# Side-chain swaps in a nanobody against a Holdemania ubiquitin-like domain

The starting design is a nanobody that sits with CDR2 along an acidic helical face of its target and CDR3 tucked between that helix and a neighbouring strand. The target is a ubiquitin-like domain-containing protein from Holdemania, possibly just one domain of it.

Target sequence: MGKEVLLCFELVCSGARFECSVDPALSLQEIVEGLQEMCPAEIREEFDLSQPLILCDAQEHKILDEQKTAAQLRLDDGFKILIY

Starting nanobody: EVQLVESGGGLVQAGGSLRLFCAASGFTDSIKIMAWLRQAPGKRREWVAYINRRGSTRYADSVRDRFTISRDNAKNTVSLQMNSLKPEDTAIYFCAAIVKFKSLNFRDPEEYDHWGQGTQVTVSS

The two are predicted to dock like this:
């Protein structure tokens, strides 16, 4: 059994922050889609999935491949992702 | 309210196949994840497979390559094709759904809001 990973997200535009436990077999793209479904309506519109989102490793300042899973990217508990 | 009804369980010989069905009714547009979980005698309920609205699927390691979860959005049904069955697959199989995400850990049974009554699958050696 894989175990969940706690990830931290920040929407750079608004500064909104989220922590979310995820199945590490989900791709980053799937995770962002799920975050949109979870968010309160007032901030959900910041997840405009009609346009590509850019996901960055907050510590290394690297763009993350959104088609890779959290497990493939070896994301650990507390890993922080910036969403542009 | 969402209601889930399973069917298709039964007795099958090892190496055989069985197909389970789950019919969803009620506010089915609110369903985000459909899944199959199972509970063997004396064990805790464990996740088997899930499928999201767009048809993306995920499987427990113990069933990967043998089981296939499928969804018919027009009929609001989900099925589980189970091939190459083993005695350790013997369990009560439950259809379950997530309507509101508490997290994105869909392998955790605690995440599921709605459950069917379960259908027994017995695999004899």
């Amino acid at each position: 059994m894989g175990k969940e990973v706690l990830l931290c997200f920040e929407l750079v535009c608004s500064g909104a922050r989220f922590e979310c436990s995820v199945d590490p077999a989900l791709s980053l793209q799937e995770i962002v889609e799920g975050l949109q479904e979870m968010c309160p309506a007032e901030i959900r519109e910041e997840f405009d999935l009609s346009q590509p989102l850019i996901l960055c490793d907050a510590q290394e300042h690297k763009i993350l491949d959104e088609q890779k899973t959290a497990a493939q990217l070896r994301l650990d508990d507390g890993f922080k992702i910036l969403i542009y | 309210e969402v209601q889930l009804v399973e069917s298709g369980g039964g007795l099958v010989q090892a190496g055989g196949s069985l197909r389970l069905f789950c019919a969803a009714s009620g506010f089915t547009d609110s369903i985000k994840i459909m899944a199959w979980l199972r509970q063997a005698p004396g064990k805790r309920r464990e996740w088997v497979a899930y499928i999201n609205r767009r048809g993306s699927t995920r499987y427990a390691d113990s069933v990967r390559d043998r089981f296939t979860i499928s969804r018919d959005n027009a009929k609001n049904t989900v099925s589980l094709q189970m091939n190459s069955l083993k005695p350790e697959d013997t369990a009560i199989y439950f259809c379950a759904a997530i309507v509101k995400f508490k997290s994105l850990n869909f392998r955790d049974p605690e995440e599921y809001d709605h459950w069917g009554q379960g259908t027994q699958v017995t695999v004899s050696s």

All structures and outcomes here are predictions, untested by experiment. Numbering runs sequentially along each chain, and residues belong to the nanobody unless marked as the target's.

At the centre, L104 of CDR3 nestles among target C20, V22, I31, G34, L35 and M38, while its backbone hydrogen-bonds to the backbone of target S21 and D23. Beside it, F101 covers target G34, E37 and M38. Around this hydrophobic core, R53, R54 and R107 form salt bridges to target E37, E33 and D23, respectively. Each step makes its swaps on the reference, the best design so far.

## Step 1: Y50M, R53H, R54N

Compared with the starting design, these swaps are predicted to reduce affinity sharply. They remove the hydroxyl that bonds to target D23 and the arginines paired with target E37 and E33. No reliable pose emerges, but stripping positive charge from CDR2 plausibly suits this acidic face poorly.

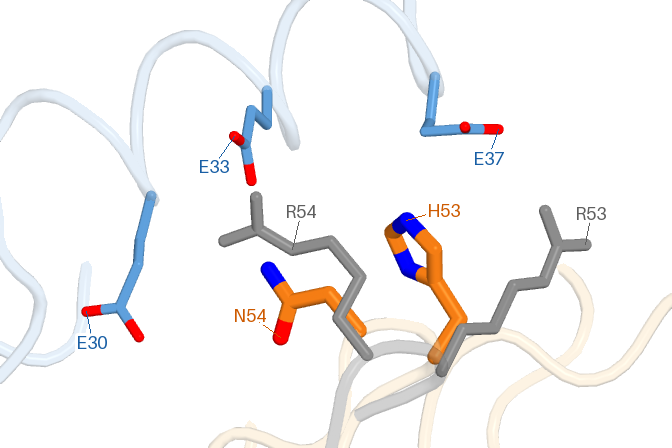
R54N and R53H overlaid on the earlier pose near target E30, E33 and E37, with old side chains gray, new ones orange and target residues blue. Each close-up shows one of several predicted models, with close polar atoms joined by dashes; the text goes by what most predictions agree on, which may be fewer bonds.

## Step 2: R54K, R58M

The model finds this pair strongly unfavorable. R54 bridges to target E33 in the reference, and R58 rests on target A25. Lysine keeps the charge but lacks arginine's broad hydrogen-bonding head, while methionine is neutral. The variant cannot be placed with confidence, and either swap could be responsible.

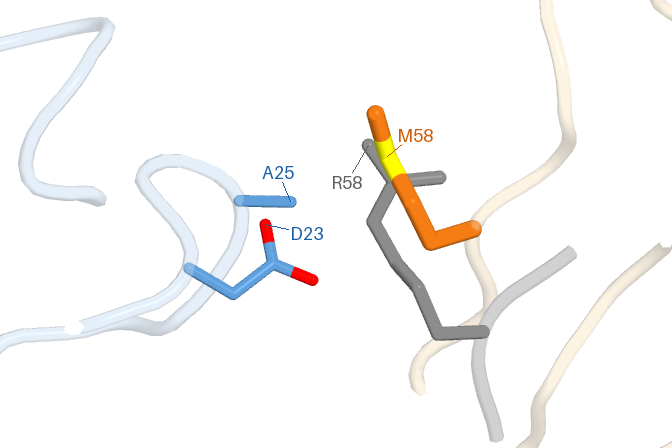
R58M beside target D23 and A25.

## Step 3: R58F, R107K

With R58F and R107K, predicted binding comes out much weaker than for the reference. A ring replaces the arginine against target A25, and a shorter cation replaces the one paired with target D23. The pose is too uncertain to show what either does.

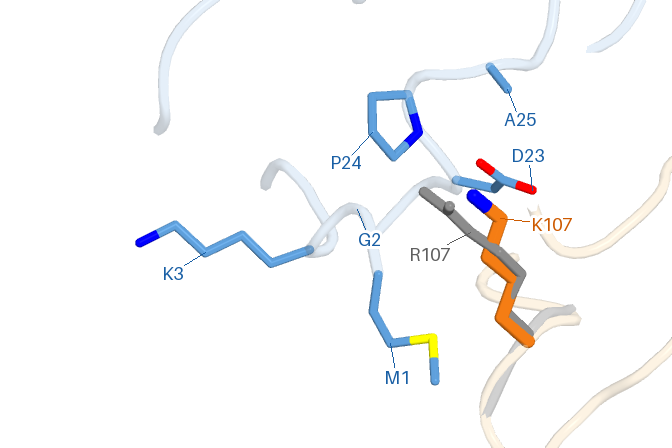
R107K overlaid on the earlier pose near target G2, D23 and A25.

## Step 4: S56T, F101L, K102D

The predicted outcome here is a gain of affinity, and all three swaps carry forward. Where S56 hydrogen-bonds to target E30, T56 packs against it and bonds to target E33. L101 keeps the contacts with target E37 and M38, perhaps fitting the helix more easily than a rigid ring. Position 102 only grazes target M38 with either charge.

The surrounding polar network shifts too. N52 gains a hydrogen bond to target E33, and R54 trades its salt bridge for a hydrogen bond to target Q36. Y50 releases target D23, and N105 exchanges a bond to the backbone of target S21 for one to that of target D23.

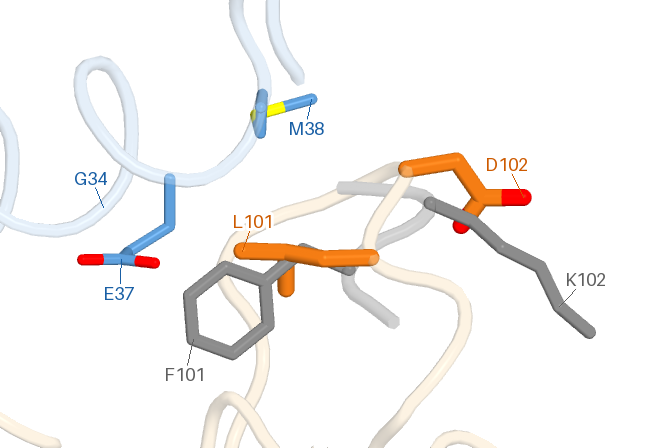
F101L and K102D beside target G34, E37 and M38.

## Step 5: F106Y, E111R

For this variant, binding is expected to improve greatly, and it becomes the reference. E111 holds a negative charge close to target E4, and arginine turns that likely repulsion into a salt bridge. Y106 packs against target L26, whereas F106 has no lasting contact. Elsewhere, R53 settles against target E37 and N105 loses its bond to the backbone of target D23. The charge reversal is an attractive explanation, although the tyrosine may share the credit.

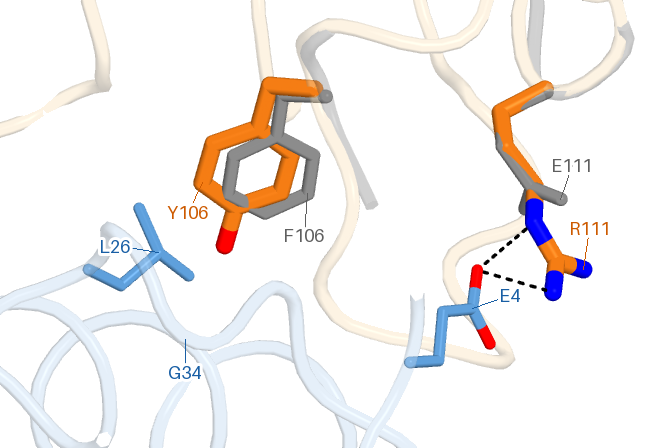
F106Y and E111R with target E4, L26 and G34.

## Step 6: R58I, S103K

Against the new reference, these swaps are predicted to cut affinity steeply. By now R58 hydrogen-bonds to the backbone of target A25 and forms a salt bridge with target E30, and an isoleucine side chain can do neither. Lysine also adds length where the small S103 meets target S21. Both explanations are inferences, as no dependable pose results.

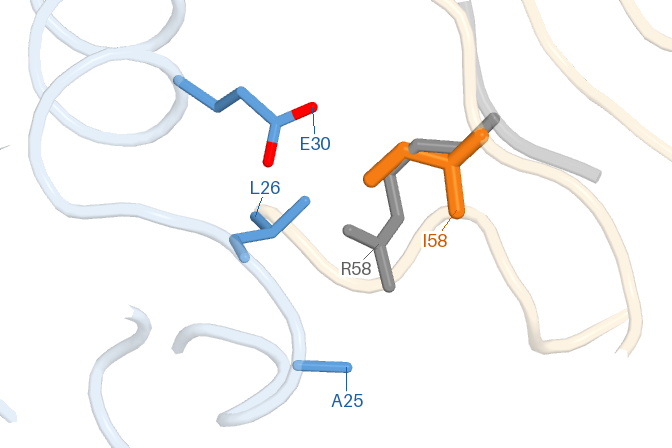
R58I beside target A25, L26 and E30.

## Step 7: R54Y, R58F, S103F

This aromatic trio is computed to be highly unfavorable. It takes away R54, which lies on target E33 and bonds to target Q36, along with the charge of R58 beside target E30. A ring at 103 might also crowd target S21, though the new contacts are unresolved.

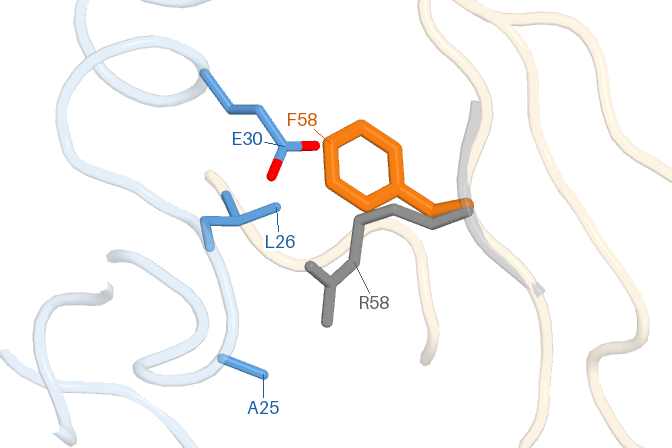
R58F overlaid on the earlier pose near target A25, L26 and E30.

## Step 8: N52H, L101V, Y106S

With these swaps, modelled binding is far weaker than the reference's. Valine and serine shorten the side chains that cover target G34, M38 and L26, and histidine may not reproduce the bond from N52 to target E33. Lost packing is a reasonable guess, with no trustworthy pose to check it against.

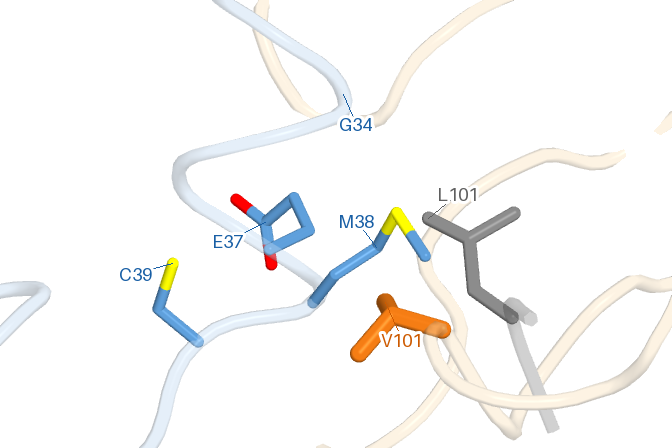
L101V overlaid on the earlier pose near target G34, E37 and M38.

## Step 9: R58F, D102T, L104V

The prediction for this set is a large loss of affinity. Valine, shorter and branched near the backbone, probably cannot fill the hydrophobic pocket as L104 does, while D102 has little contact to lose. But the polar contacts of R58 go too, and the pose is uncertain, so the cost of L104V alone is unknown.

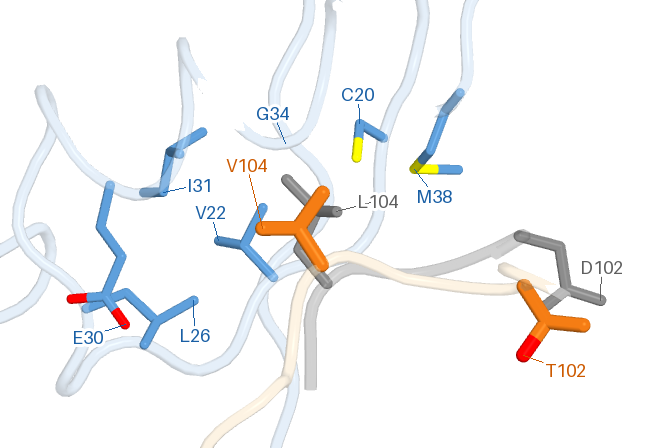
L104V and D102T with target C20, V22, I31, G34 and M38.

## Step 10: T56S, D102K

For this double reversion, predicted binding stays essentially unchanged, and the reference stands. S56 keeps the hydrogen bond to target E33 without the packing on target E30, K102 merely brushes target M38, and S103 picks up a bond to target E4. Since two swaps from step 4 can be undone so cheaply, F101L is the likeliest source of that gain, although the background has since changed.

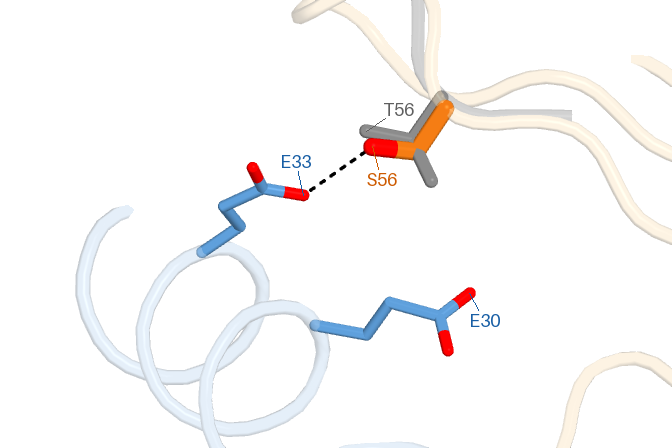
T56S beside target E30 and E33.

## Step 11: N105V, R107K

This pair is predicted to preserve affinity, and it is not carried forward. V105 gives up a hydrogen bond to target E4 but packs against target E4 and V22. K107 loses the salt bridge to target D23 and only skims the surface, while Y50 and R58 each lose a contact with target E30. The contacts do not readily explain this tolerance, unless the valine's packing compensates.

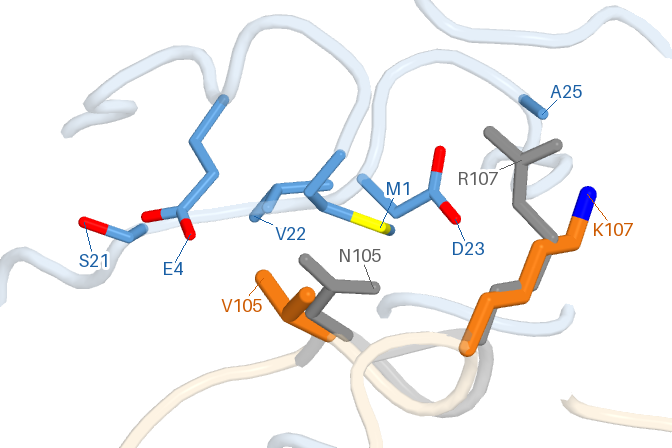
N105V and R107K with target E4, V22, D23 and A25.

## Step 12: K32E, L101F, R107E

In the model, this combination is very unfavorable. K32 of CDR1 lies against target E37 and R107 pairs with target D23, so both new glutamates would face acids. Repulsion is a likely cause, and the returning phenylalanine may add to the cost, but no clear pose is found.

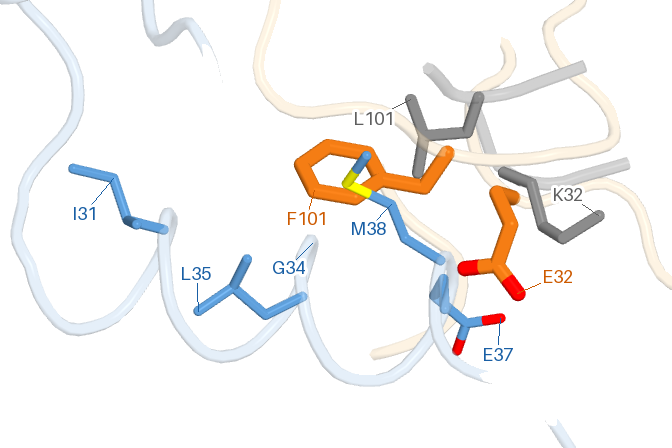
L101F and K32E overlaid on the earlier pose near target G34, E37 and M38.

## Step 13: Y50V, R53S, N105L

With these three, computed binding falls far below the reference's. In the reference, Y50 bonds to target E30, R53 bridges to target E37 and N105 bonds to target E4. The variant has no convincing pose. Since valine is tolerated at 105 in step 11, suspicion leans toward the CDR2 swaps, though leucine is bulkier.

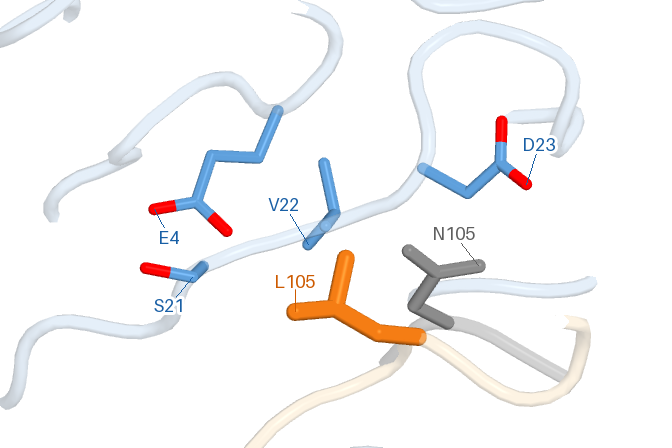
N105L beside target E4, S21, V22 and D23.

## Step 14: K32Y, R58M, L101H

The expected result is a plain loss of affinity. Y32 keeps the contact with target E37 and adds packing and a backbone hydrogen bond at target G34. H101 still covers target G34 and M38, though with a more polar ring. M58 only leans on target A25, without arginine's hydrogen bond or salt bridge. Y50 gains packing on target E30, while R53 and S103 lose theirs on target E37 and S21. The losses apparently outweigh whatever the tyrosine offers.

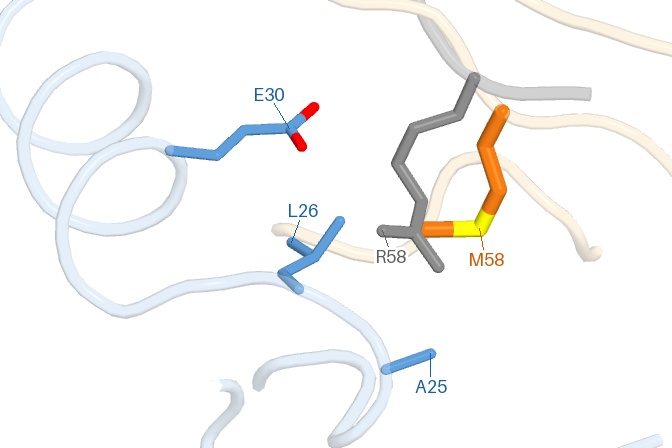
R58M beside target A25, L26 and E30.

## Step 15: L101D, N105K, D108E

For this variant, binding is expected to deteriorate badly. Aspartate would put a charge on the nonpolar patch at target G34 and M38, a plausible main cost. K105 might suit target E4, but E108 keeps a negative charge near it. The model gives no firm placement to settle the matter.

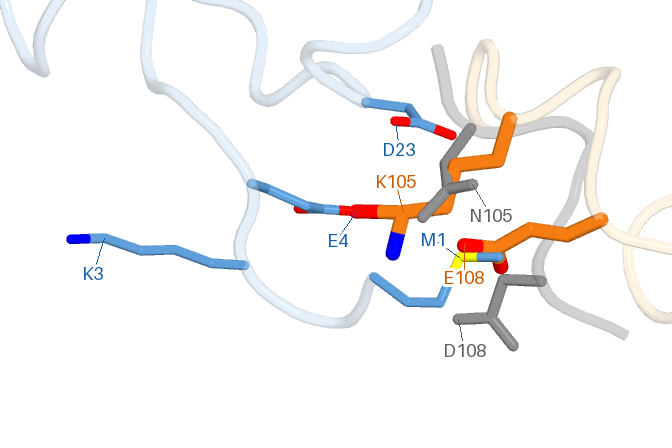
N105K and D108E with target K3, E4 and D23.

## Step 16: S103T, R107N, R111L

Relative to the reference, these swaps are predicted to lower affinity greatly. T103 still rests on target S21, but N107 hardly reaches target D23 and L111 makes no stable contact. Y50 also loses its bond to target E30, and Y106 leaves target L26. Losing both CDR3 salt bridges probably dominates, even though D108 no longer sits close to target E4.

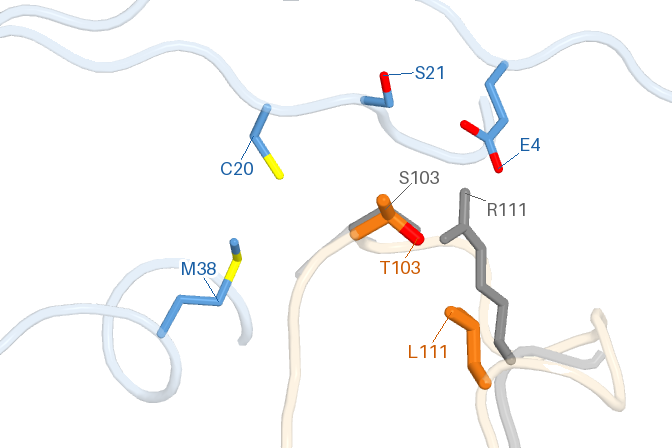
S103T and R111L with target E4, C20, S21 and M38.

## Step 17: R107E, R111A

This pair is modelled as strongly unfavorable. E107 sets a negative charge beside target D23, and A111 cannot reach target E4. Both salt bridges vanish with no other contacts changing, which makes this the clearest sign that CDR3 needs positive charge facing these acids.

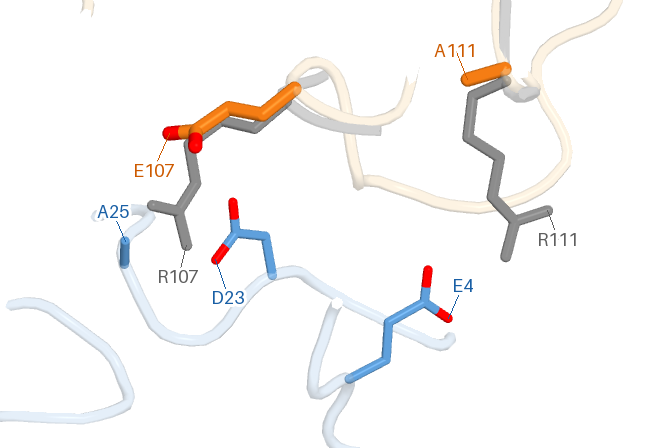
R107E and R111A with target E4, D23 and A25.

## Step 18: R58K, D102L, R107E

With this set, predicted binding is much weaker than the reference's. Glutamate would again confront target D23, and lysine may not span target A25 and E30 as R58 does. Position 102 is peripheral and seems a less likely culprit, though the pose is unreliable.

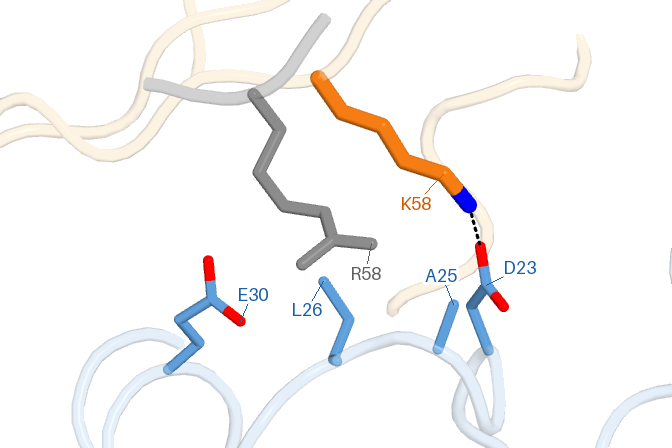
R58K beside target D23, A25, L26 and E30.

## Step 19: N52Y, D108L

The computed outcome is a large drop in affinity. Removing the charge of D108 near target E4 looks helpful on paper, but tyrosine may be too large for the spot where N52 bonds to target E33. Alternatively, D108 may help shape its loop. With no well-defined pose, the contacts cannot decide.

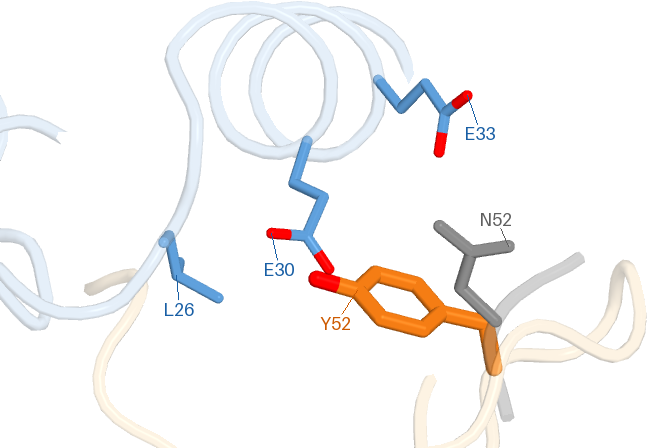
N52Y beside target L26, E30 and E33.

## The final design: S56T, F101L, K102D, F106Y, E111R

The best design overall is the one from step 5. It has a confidently modelled interface and is predicted to bind far better than the start.

Final nanobody: EVQLVESGGGLVQAGGSLRLFCAASGFTDSIKIMAWLRQAPGKRREWVAYINRRGTTRYADSVRDRFTISRDNAKNTVSLQMNSLKPEDTAIYFCAAIVKLDSLNYRDPERYDHWGQGTQVTVSS

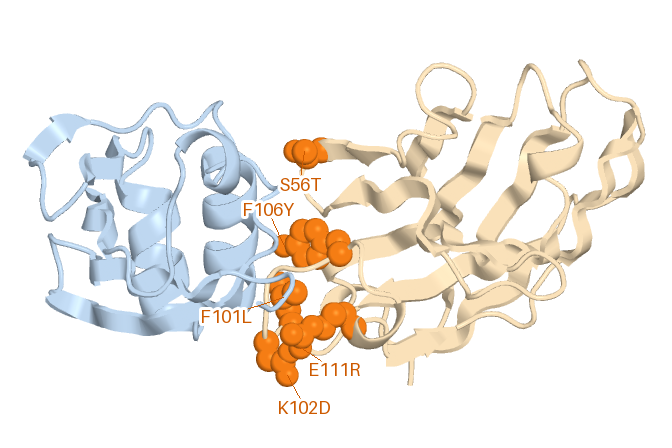
The whole final complex, with the target pale blue, the nanobody pale orange and the side chains that differ from the start as orange spheres.

## What this target wants

The predictions favor a compact hydrophobic centre ringed by cations and hydrogen-bond donors. Leucine at 104 fills the pocket between helix and strand, leucine at 101 covers target G34 and M38, and tyrosine at 106 rests on target L26.

On the rim, they favor arginines at 53, 58 and 111, facing target E37, E30 and E4. Arginine at 107 suits target D23, though lysine passes alongside N105V. Y50, N52, R54 and a small hydroxyl side chain at 56 supply hydrogen bonds to target E30, E33 and Q36. Position 102 appears to accept either charge.

They argue against acids facing target E4, D23 or E37, shorter or polar residues in the hydrophobic centre, and replacing R58, since every variant lacking it fares worse. Because the swaps always come in groups, this overall pattern is firmer than the case for any single position.